# Fitting a Minibinder to a Bacterial KOW Domain-Containing Protein

Let's begin with a phenylalanine. It sits in a loop of our target, a bacterial KOW domain-containing protein, and it stands out as a large, oily ring between an arginine and an asparagine.

Here is the target: MNKQWIAVRSKPRAEKVAFEQLVKKSIEAYLPLVKERRKWSDRKKWVELPLFSSYLFAKIELKESIYVLQTHGVSTIVRFNGNIAVIKNGVVDAIRLALEGGYKLEPTEYFTVGDDVEVIEGPMKGAQGIVSRLKGEDRLIIKIDALQQAIAIHIDTKFLQSVGRKRAPLL

And here is our starting minibinder, 73 residues long: EEDEEEEDNREFLRFLLEMARRLLPISPEAALIVLAKAAEFLLQANGGIKSVRITLSEKDGKASFSVEFEESQ

Computed backbone of the complex, before any changes:
Amino acid sequence: MNKQWIAVRSKPRAEKVAFEQLVKKSIEAYLPLVKERRKWSDRKKWVELPLFSSYLFAKIELKESIYVLQTHGVSTIVRFNGNIAVIKNGVVDAIRLALEGGYKLEPTEYFTVGDDVEVIEGPMKGAQGIVSRLKGEDRLIIKIDALQQAIAIHIDTKFLQSVGRKRAPLL
Amino acid sequence: EEDEEEEDNREFLRFLLEMARRLLPISPEAALIVLAKAAEFLLQANGGIKSVRITLSEKDGKASFSVEFEESQ
Repeated sequence: MNKQWIAVRSKPRAEKVAFEQLVKKSIEAYLPLVKERRKWSDRKKWVELPLFSSYLFAKIELKESIYVLQTHGVSTIVRFNGNIAVIKNGVVDAIRLALEGGYKLEPTEYFTVGDDVEVIEGPMKGAQGIVSRLKGEDRLIIKIDALQQAIAIHIDTKFLQSVGRKRAPLL
Repeated sequence: EEDEEEEDNREFLRFLLEMARRLLPISPEAALIVLAKAAEFLLQANGGIKSVRITLSEKDGKASFSVEFEESQ
């Protein structure tokens, strides 16, 4: 099984058309939608709008990219470093969970000191991060050590009320 | 050639940042996953970047983020 998620750029306001046409070709696709209440005159109604304007996702074997490009409503495929950009399943799954969480369990904690940010993507072996605390403005810094380099993420804990505490070992 | 690759990389980065921006009020966890991926791509695309700093903050109930780079010396 060599199908991978890719990001597809649609023509303006053609996200739903592109989605439908991809599905019609039996290409697995995902168009994240959000419901917005549109006020028009003295009416209220729910409208489903693309979460990301002009973007949707398709799951293909990369050799099938030409069929995606030839699909009505599709403008191009997102690329990175000369290649089609592959979106990890974890990213797509996170989007689905975030949008379909109408029954979402209330997460009371997002980060804890000592959490392994081992980014679910493990796209790099040995990728690891440890939640650490910095003083000053009471911020959490998450250090992600990927490719022997560090990524620091500041989170202002004053406004998160209760940064969850999740203990994770170093890899 | 190289110009097209750099433009593609900028567009991909912009796409990831926009995803994170739209996800942040819905799920900070999902937004952070996307931001971590963006940082990974930045480190891969720019060989002179030592680290990427992503600041996530909340003010008056609204979350925001910023992305900063540190270059190697």

That ring is the target's Phe80. Everything I say about structures and binding comes from computed predictions, with nothing measured. A script chooses the mutations, always in the binder, and each mutant is built on and compared with the best design so far, the incumbent.

## The binder's helices and first strand

The Phe15→Leu + Arg22→Asp + Ser57→Glu mutant, modelled with the target, is seemingly a weaker binder than the start. The first helix loses a ring, and both that helix and the first strand become more negative. Neither design docks convincingly, so contacts can't tell us why.

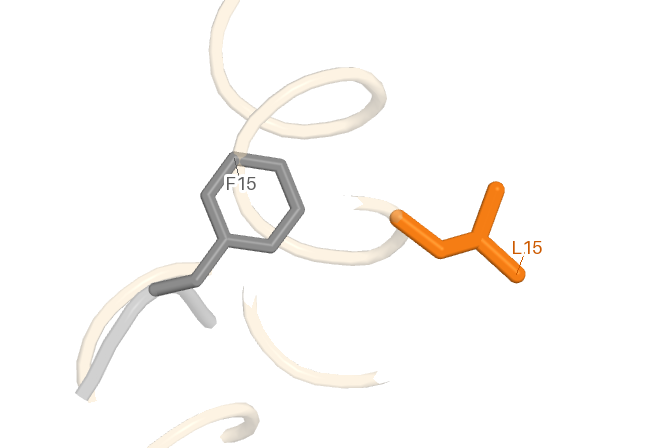
Phe15→Leu, with the old binder laid onto the new pose, the old side chain gray and the new one orange; target residues, blue in these close-ups, are too distant to appear. Dashes in these pictures mark polar contacts in a single prediction; the discussion ignores those that don't recur across predictions.

So, Leu56→Met versus the incumbent: they are predicted to bind about the same. One hydrophobic side chain replaces another on the first strand, the binder's placement stays uncertain, and we keep leucine.

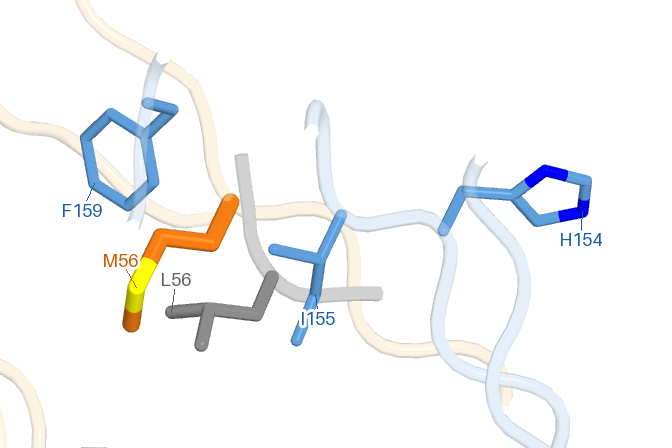
Leu56→Met, with target His154, Ile155 and Phe159.

For Asn9→Tyr + Glu40→Val + Leu56→Phe, the computed verdict is destabilizing for binding. Both helices become greasier and the strand gains a ring, yet no reliable binding mode emerges for us to interpret.

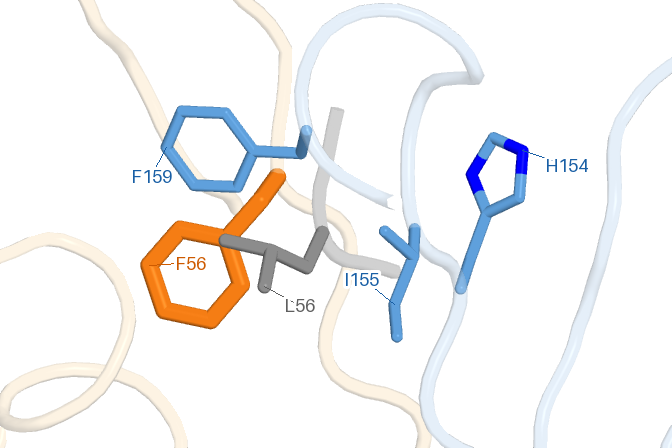
Leu56→Phe, with target His154, Ile155 and Phe159.

Following Met19→Trp + Gln44→Met + Lys50→Leu, the binder is expected to hold the target more weakly. Again, nonpolar surface is added to both helices and the first strand without settling where the binder belongs.

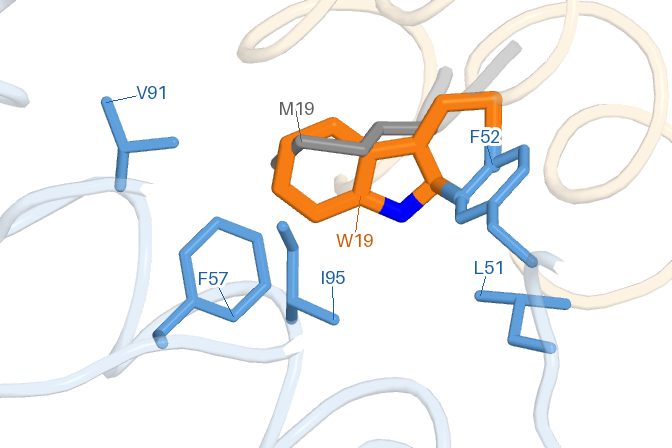
Met19→Trp, among target Leu51, Phe52, Phe57, Val91 and Ile95.

All told, the Glu5→Thr mutant binds about the same in the model. It removes a charge early in the first helix, but the docking remains unresolved, and the starting design is still our incumbent.

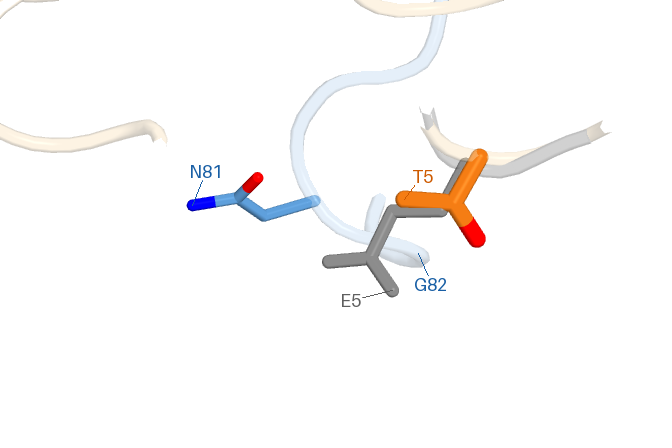
Glu5→Thr, beside target Asn81 and Gly82.

## The helical face

The predicted effect of Lys37→Phe on binding is strongly favorable. We now have a credible pose, with this ring on the second helix resting against target Ile87, Lys88 and Val91. Presumably phenylalanine suits the branched hydrocarbons and the carbon stem of target Lys88, whereas the old lysine would bring one positive charge up to another. This mutation comes alone, so it earns the credit, and the mutant becomes the incumbent.

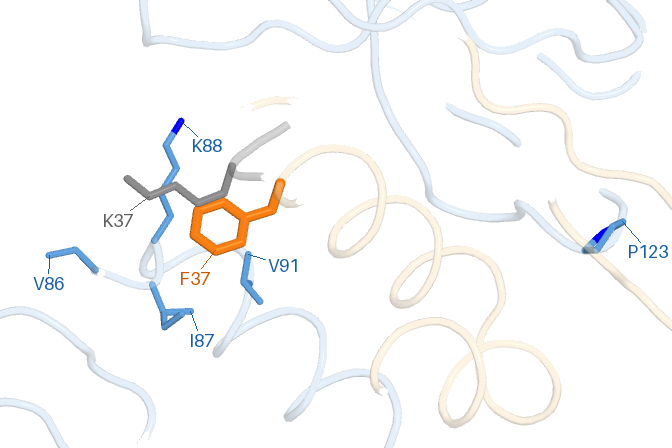
Lys37→Phe, with target Val86, Ile87, Lys88, Val91 and Pro123.

Modelled in the complex, Glu5→Asp + Phe15→Met + Arg53→Glu is seemingly a stronger binder. Binder Asp5 keeps the contact with target Asn81 and adds a hydrogen bond to the backbone of target Gly82. Met15 stays against target Ala7 and Tyr55 but gives up Phe57. On the binder's strand, Glu53 grazes target Ile142 and Lys143, where arginine had no lasting partner.

The pose shifts too, and binder Glu11 gains a hydrogen bond to target Tyr55. The new polar contacts may help, though we can't apportion the credit. All three mutations go forward.

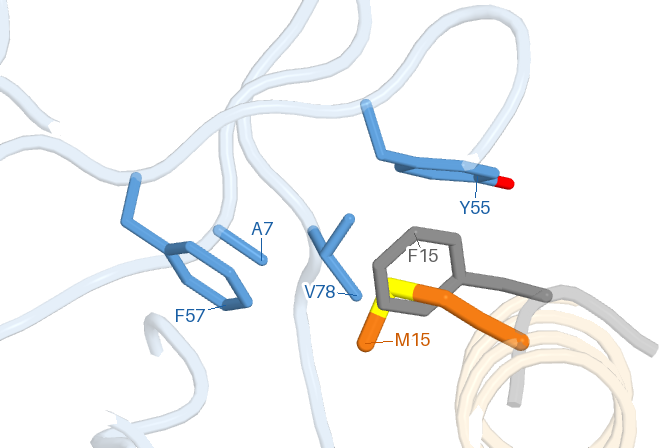
Phe15→Met, with target Ala7, Tyr55, Phe57 and Val78.

Now, Leu24→Arg + Phe41→Gly + Leu43→Tyr versus the incumbent: predicted binding is about equal. The binder sits differently, and Arg24 hydrogen-bonds to target Gln149, where leucine made no regular contact. Gly41 hardly reaches target Phe80, which the old ring lay against, and Tyr43 keeps target Ile144 and Ile151 but loses Ala146. Gains and losses may cancel, and the incumbent stays.

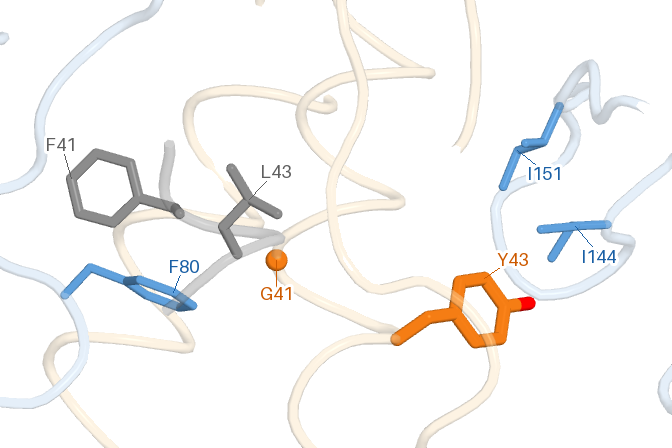
Leu43→Tyr and Phe41→Gly, with target Phe80, Ile144 and Ile151, the old binder laid onto the new pose.

## The second helix and the neighboring strand

On Glu29→Leu, the model's verdict is destabilizing for binding. Near the start of the second helix, glutamate had no consistent partner, while leucine meets target Leu105 in a shifted pose. That sounds like a sensible pairing, so the contacts don't explain the loss. An added hydrophobic contact need not improve the whole complex.

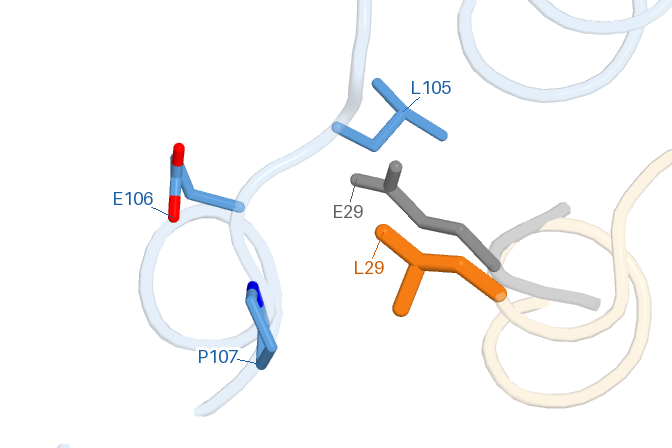
Glu29→Leu, with target Leu105, Glu106 and Pro107, the old binder laid onto the new pose.

Following Ser57→Gly, the binder is predicted to bind more weakly. The serine's faint contact with target Arg139 disappears, the pose moves, and binder Leu43 picks up target Leu147. Glycine generally makes a strand more flexible, which might cost more than losing so light a touch.

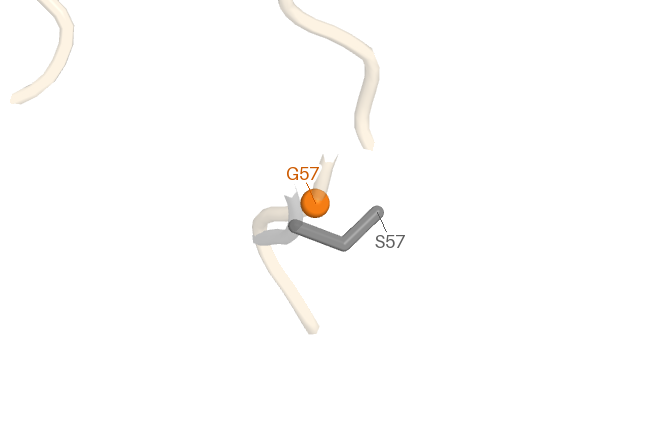
Ser57→Gly, with the old binder laid onto the new pose and no target residue near enough to draw.

All told, the Glu40→Gln mutant has weaker computed binding. Binder Glu40, on the second helix, forms a salt bridge with target Lys88, and glutamine reduces that to a hydrogen bond. Elsewhere, binder Leu23 gains target Leu51, while binder Ile26 loses target Ala98. Glutamate and glutamine are nearly the same size, so I infer that the charge matters here.

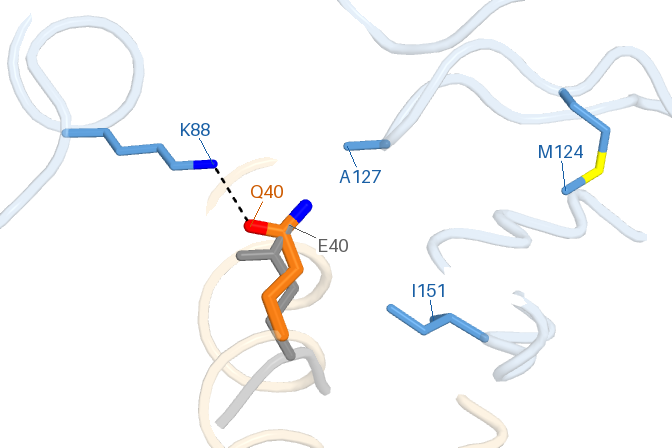
Glu40→Gln, with target Lys88, Met124, Ala127 and Ile151.

The modelled effect of Asp5→Arg + Phe41→Met + Glu53→Lys on binding is roughly neutral. Arg5 still touches target Asn81 but lacks the hydrogen bond to Gly82, and Met41 takes over against target Phe80. Lys53 trades glancing contacts with target Ile142 and Lys143 for a firmer one with His154. As the pose adjusts, binder Ala63 reaches target Phe159. These exchanges may balance, and none is kept.

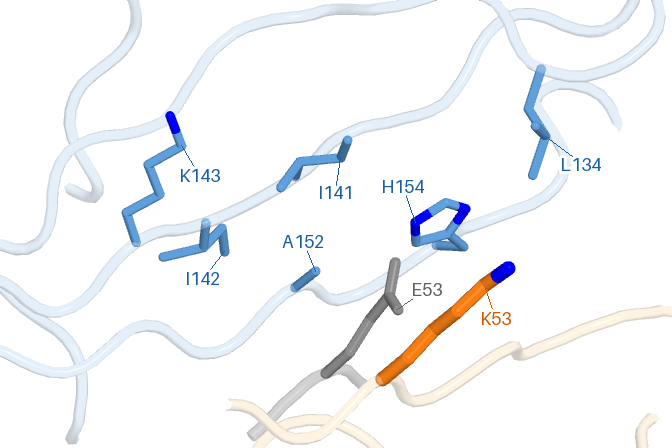
Glu53→Lys, with target residues including Ile142, Lys143, Ala152 and His154.

## Where the helices meet the target's loops and helix

For Asp5→Ile + Asp8→Leu + Glu29→Pro, the predicted verdict is severely destabilizing for binding. Ile5 lets go of target Asn81 and Gly82. Position 8 leaves target Arg79, a natural partner for an acid, and merely brushes target Arg9 and Tyr55. Binder Glu11 also loses its hydrogen bond to that tyrosine. Pro29 does find target Tyr103, where glutamate was unengaged. I suspect the loss of the first helix's polar attachments, though the proline could contribute.

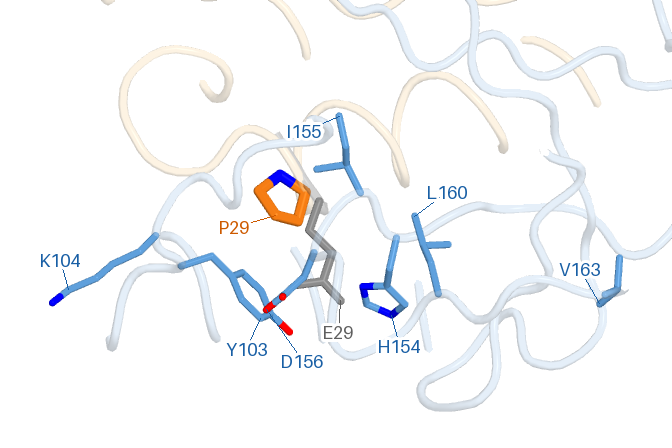
Glu29→Pro, with target residues including Tyr103, Lys104, Ile155 and Val163.

Following Asp5→Pro + Ala30→Gly + Phe37→Glu, expected binding is far weaker. Pro5 loses target Asn81 and the hydrogen bond to Gly82, which it now only skims. Gly30 lacks the methyl group that rested on target Ala94. Glu37 retains target Lys88 and Val91 but loses Ile87. In the shifted pose, binder Leu23 leaves target Phe52 and Ile95, while binder Leu43 gains target Gln149. This fits a need for nonpolar bulk at position 37, even beside a lysine, but the three mutations aren't separated.

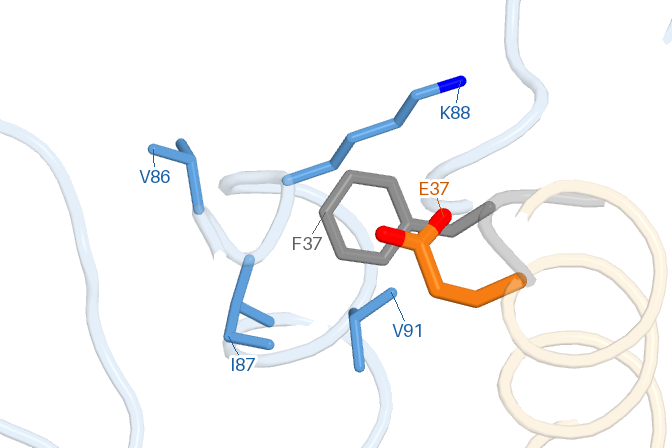
Phe37→Glu, with target Val86, Ile87, Lys88 and Val91.

Taken together, Leu23→Phe + Phe41→Leu + Ser51→Tyr gives much weaker predicted binding. In the incumbent, Leu23 nestles against target Phe52 and Ile95, Phe41 meets target Phe80, and Ser51 lightly contacts target Lys143, Ile144 and Asp145. The mutant can't be placed reliably at all. A ring at binder position 23 or 51 might be too bulky, but we have no new contacts to check that against.

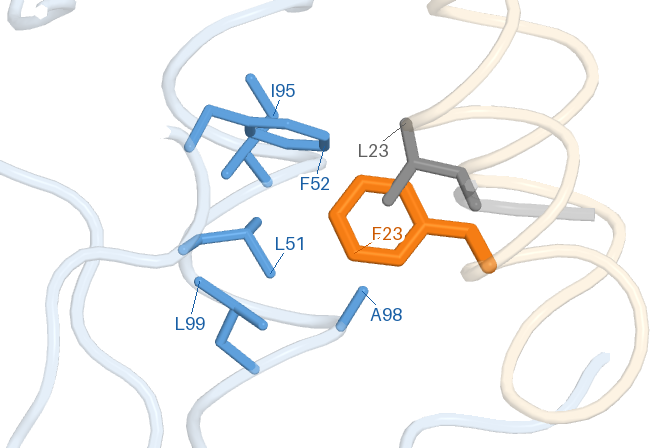
Leu23→Phe, among target Leu51, Phe52, Ile95, Ala98 and Leu99.

## The two strands and the helical contacts

The Lys62→Met mutant, modelled with the target, appears to bind more weakly. Neither side chain at this second-strand position keeps in touch with the target. The pose moves, however, and binder Gln44 loses target Phe80, so the cost is probably indirect.

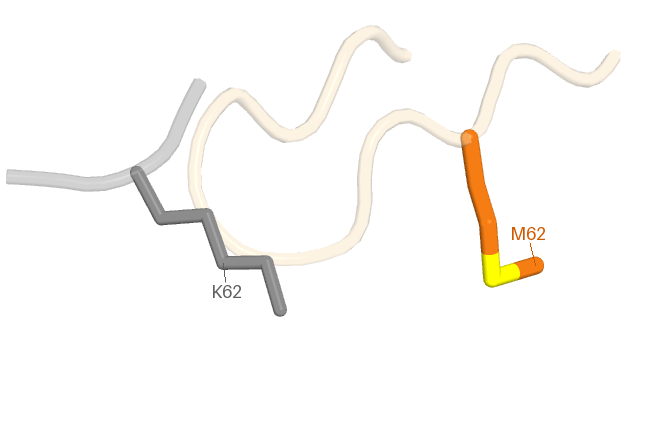
Lys62→Met, with the old binder laid onto the new pose and no target residue within drawing range.

So, Pro28→Asp + Glu58→Lys + Ala63→Asn versus the incumbent: the mutant is predicted to bind more weakly. These positions lie at the start of the second helix and on the two strands, and none steadily engages the target before or after. The pose shifts, but the contacts offer no explanation.

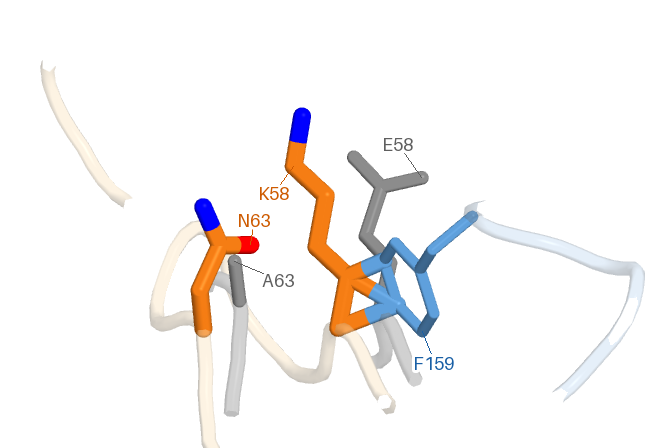
Glu58→Lys and Ala63→Asn, with target Phe159, the old binder laid onto the new pose.

For Arg22→Lys + Ile33→Val + Phe41→Gln, the computed verdict is stabilizing for binding. Lys22 still lies along target Leu51 and Phe52, without arginine's hydrogen bond to the Leu51 backbone. Val33 keeps target Val91 and Ala94 but releases Pro123, and Gln41 remains against target Phe80.

The gains turn up elsewhere: binder Gln44 makes a backbone hydrogen bond to target Asn81, and binder Ala63 meets target Phe159. Perhaps smaller side chains let neighboring regions settle closer, although no single mutation can claim the result. All three are kept.

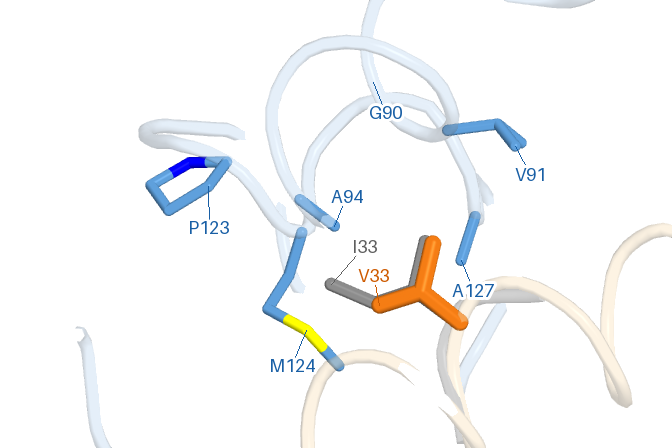
Ile33→Val, with target residues including Gly90, Val91, Ala94 and Pro123.

## The whole interface

That mutant is our best design, with a confidently modelled interface and far better predicted binding than the start. It carries Glu5→Asp + Phe15→Met + Arg22→Lys + Ile33→Val + Lys37→Phe + Phe41→Gln + Arg53→Glu.

Here is its sequence: EEDEDEEDNREFLRMLLEMARKLLPISPEAALVVLAFAAEQLLQANGGIKSVEITLSEKDGKASFSVEFEESQ

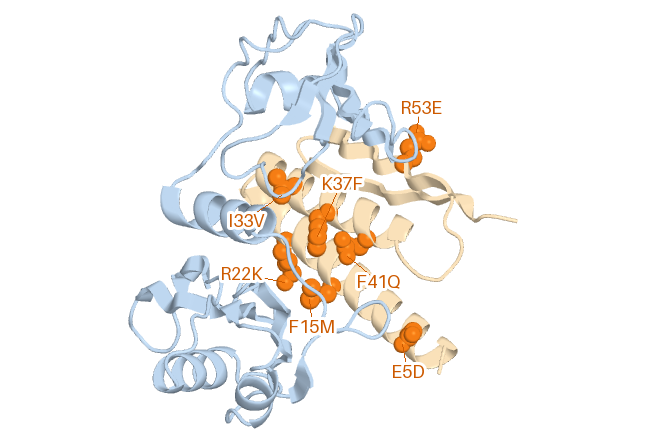
The final complex, with the target pale blue, the binder pale orange and the side chains that differ from the start as orange spheres.

What does this target want? Most clearly, the predictions favor a large hydrophobic side chain, here phenylalanine, at binder position 37, against target Ile87, Lys88 and Val91. They also favor an acid at binder position 40 to pair with that lysine. Single mutations support both points.

Around these, the models favor a hydrophobic face, though here we rely on contacts and combined mutations. Binder Phe12 covers target Val78, Phe80, Ala85 and Ile87. Binder Met15 and Met19 meet target Tyr55, Leu23 fits target Phe52 and Ile95, and the binder's small Ala30 and Val33 sit on target Ala94. The target's Phe80 loop also accepts polar partners, with binder Asn9, Gln41 and Gln44 around the ring, so position 41 needs no ring of its own.

Along the first strand, the favored design uses its backbone. Binder Val52, Ile54 and Leu56 hydrogen-bond to the target's backbone from Ala150 to Asp156, while hydrophobic side chains on that strand cover target Ile153, Ile155 and Phe159.

The predictions argue against glycine at binder position 57 and against neutralizing Glu40. More tentatively, they discourage replacing the acids at binder positions 5 and 8 with hydrophobic residues, putting a charge at 37, or adding rings at 23 and 51. And as binder positions 29 and 62 show, they give no reward for extra hydrophobicity in itself.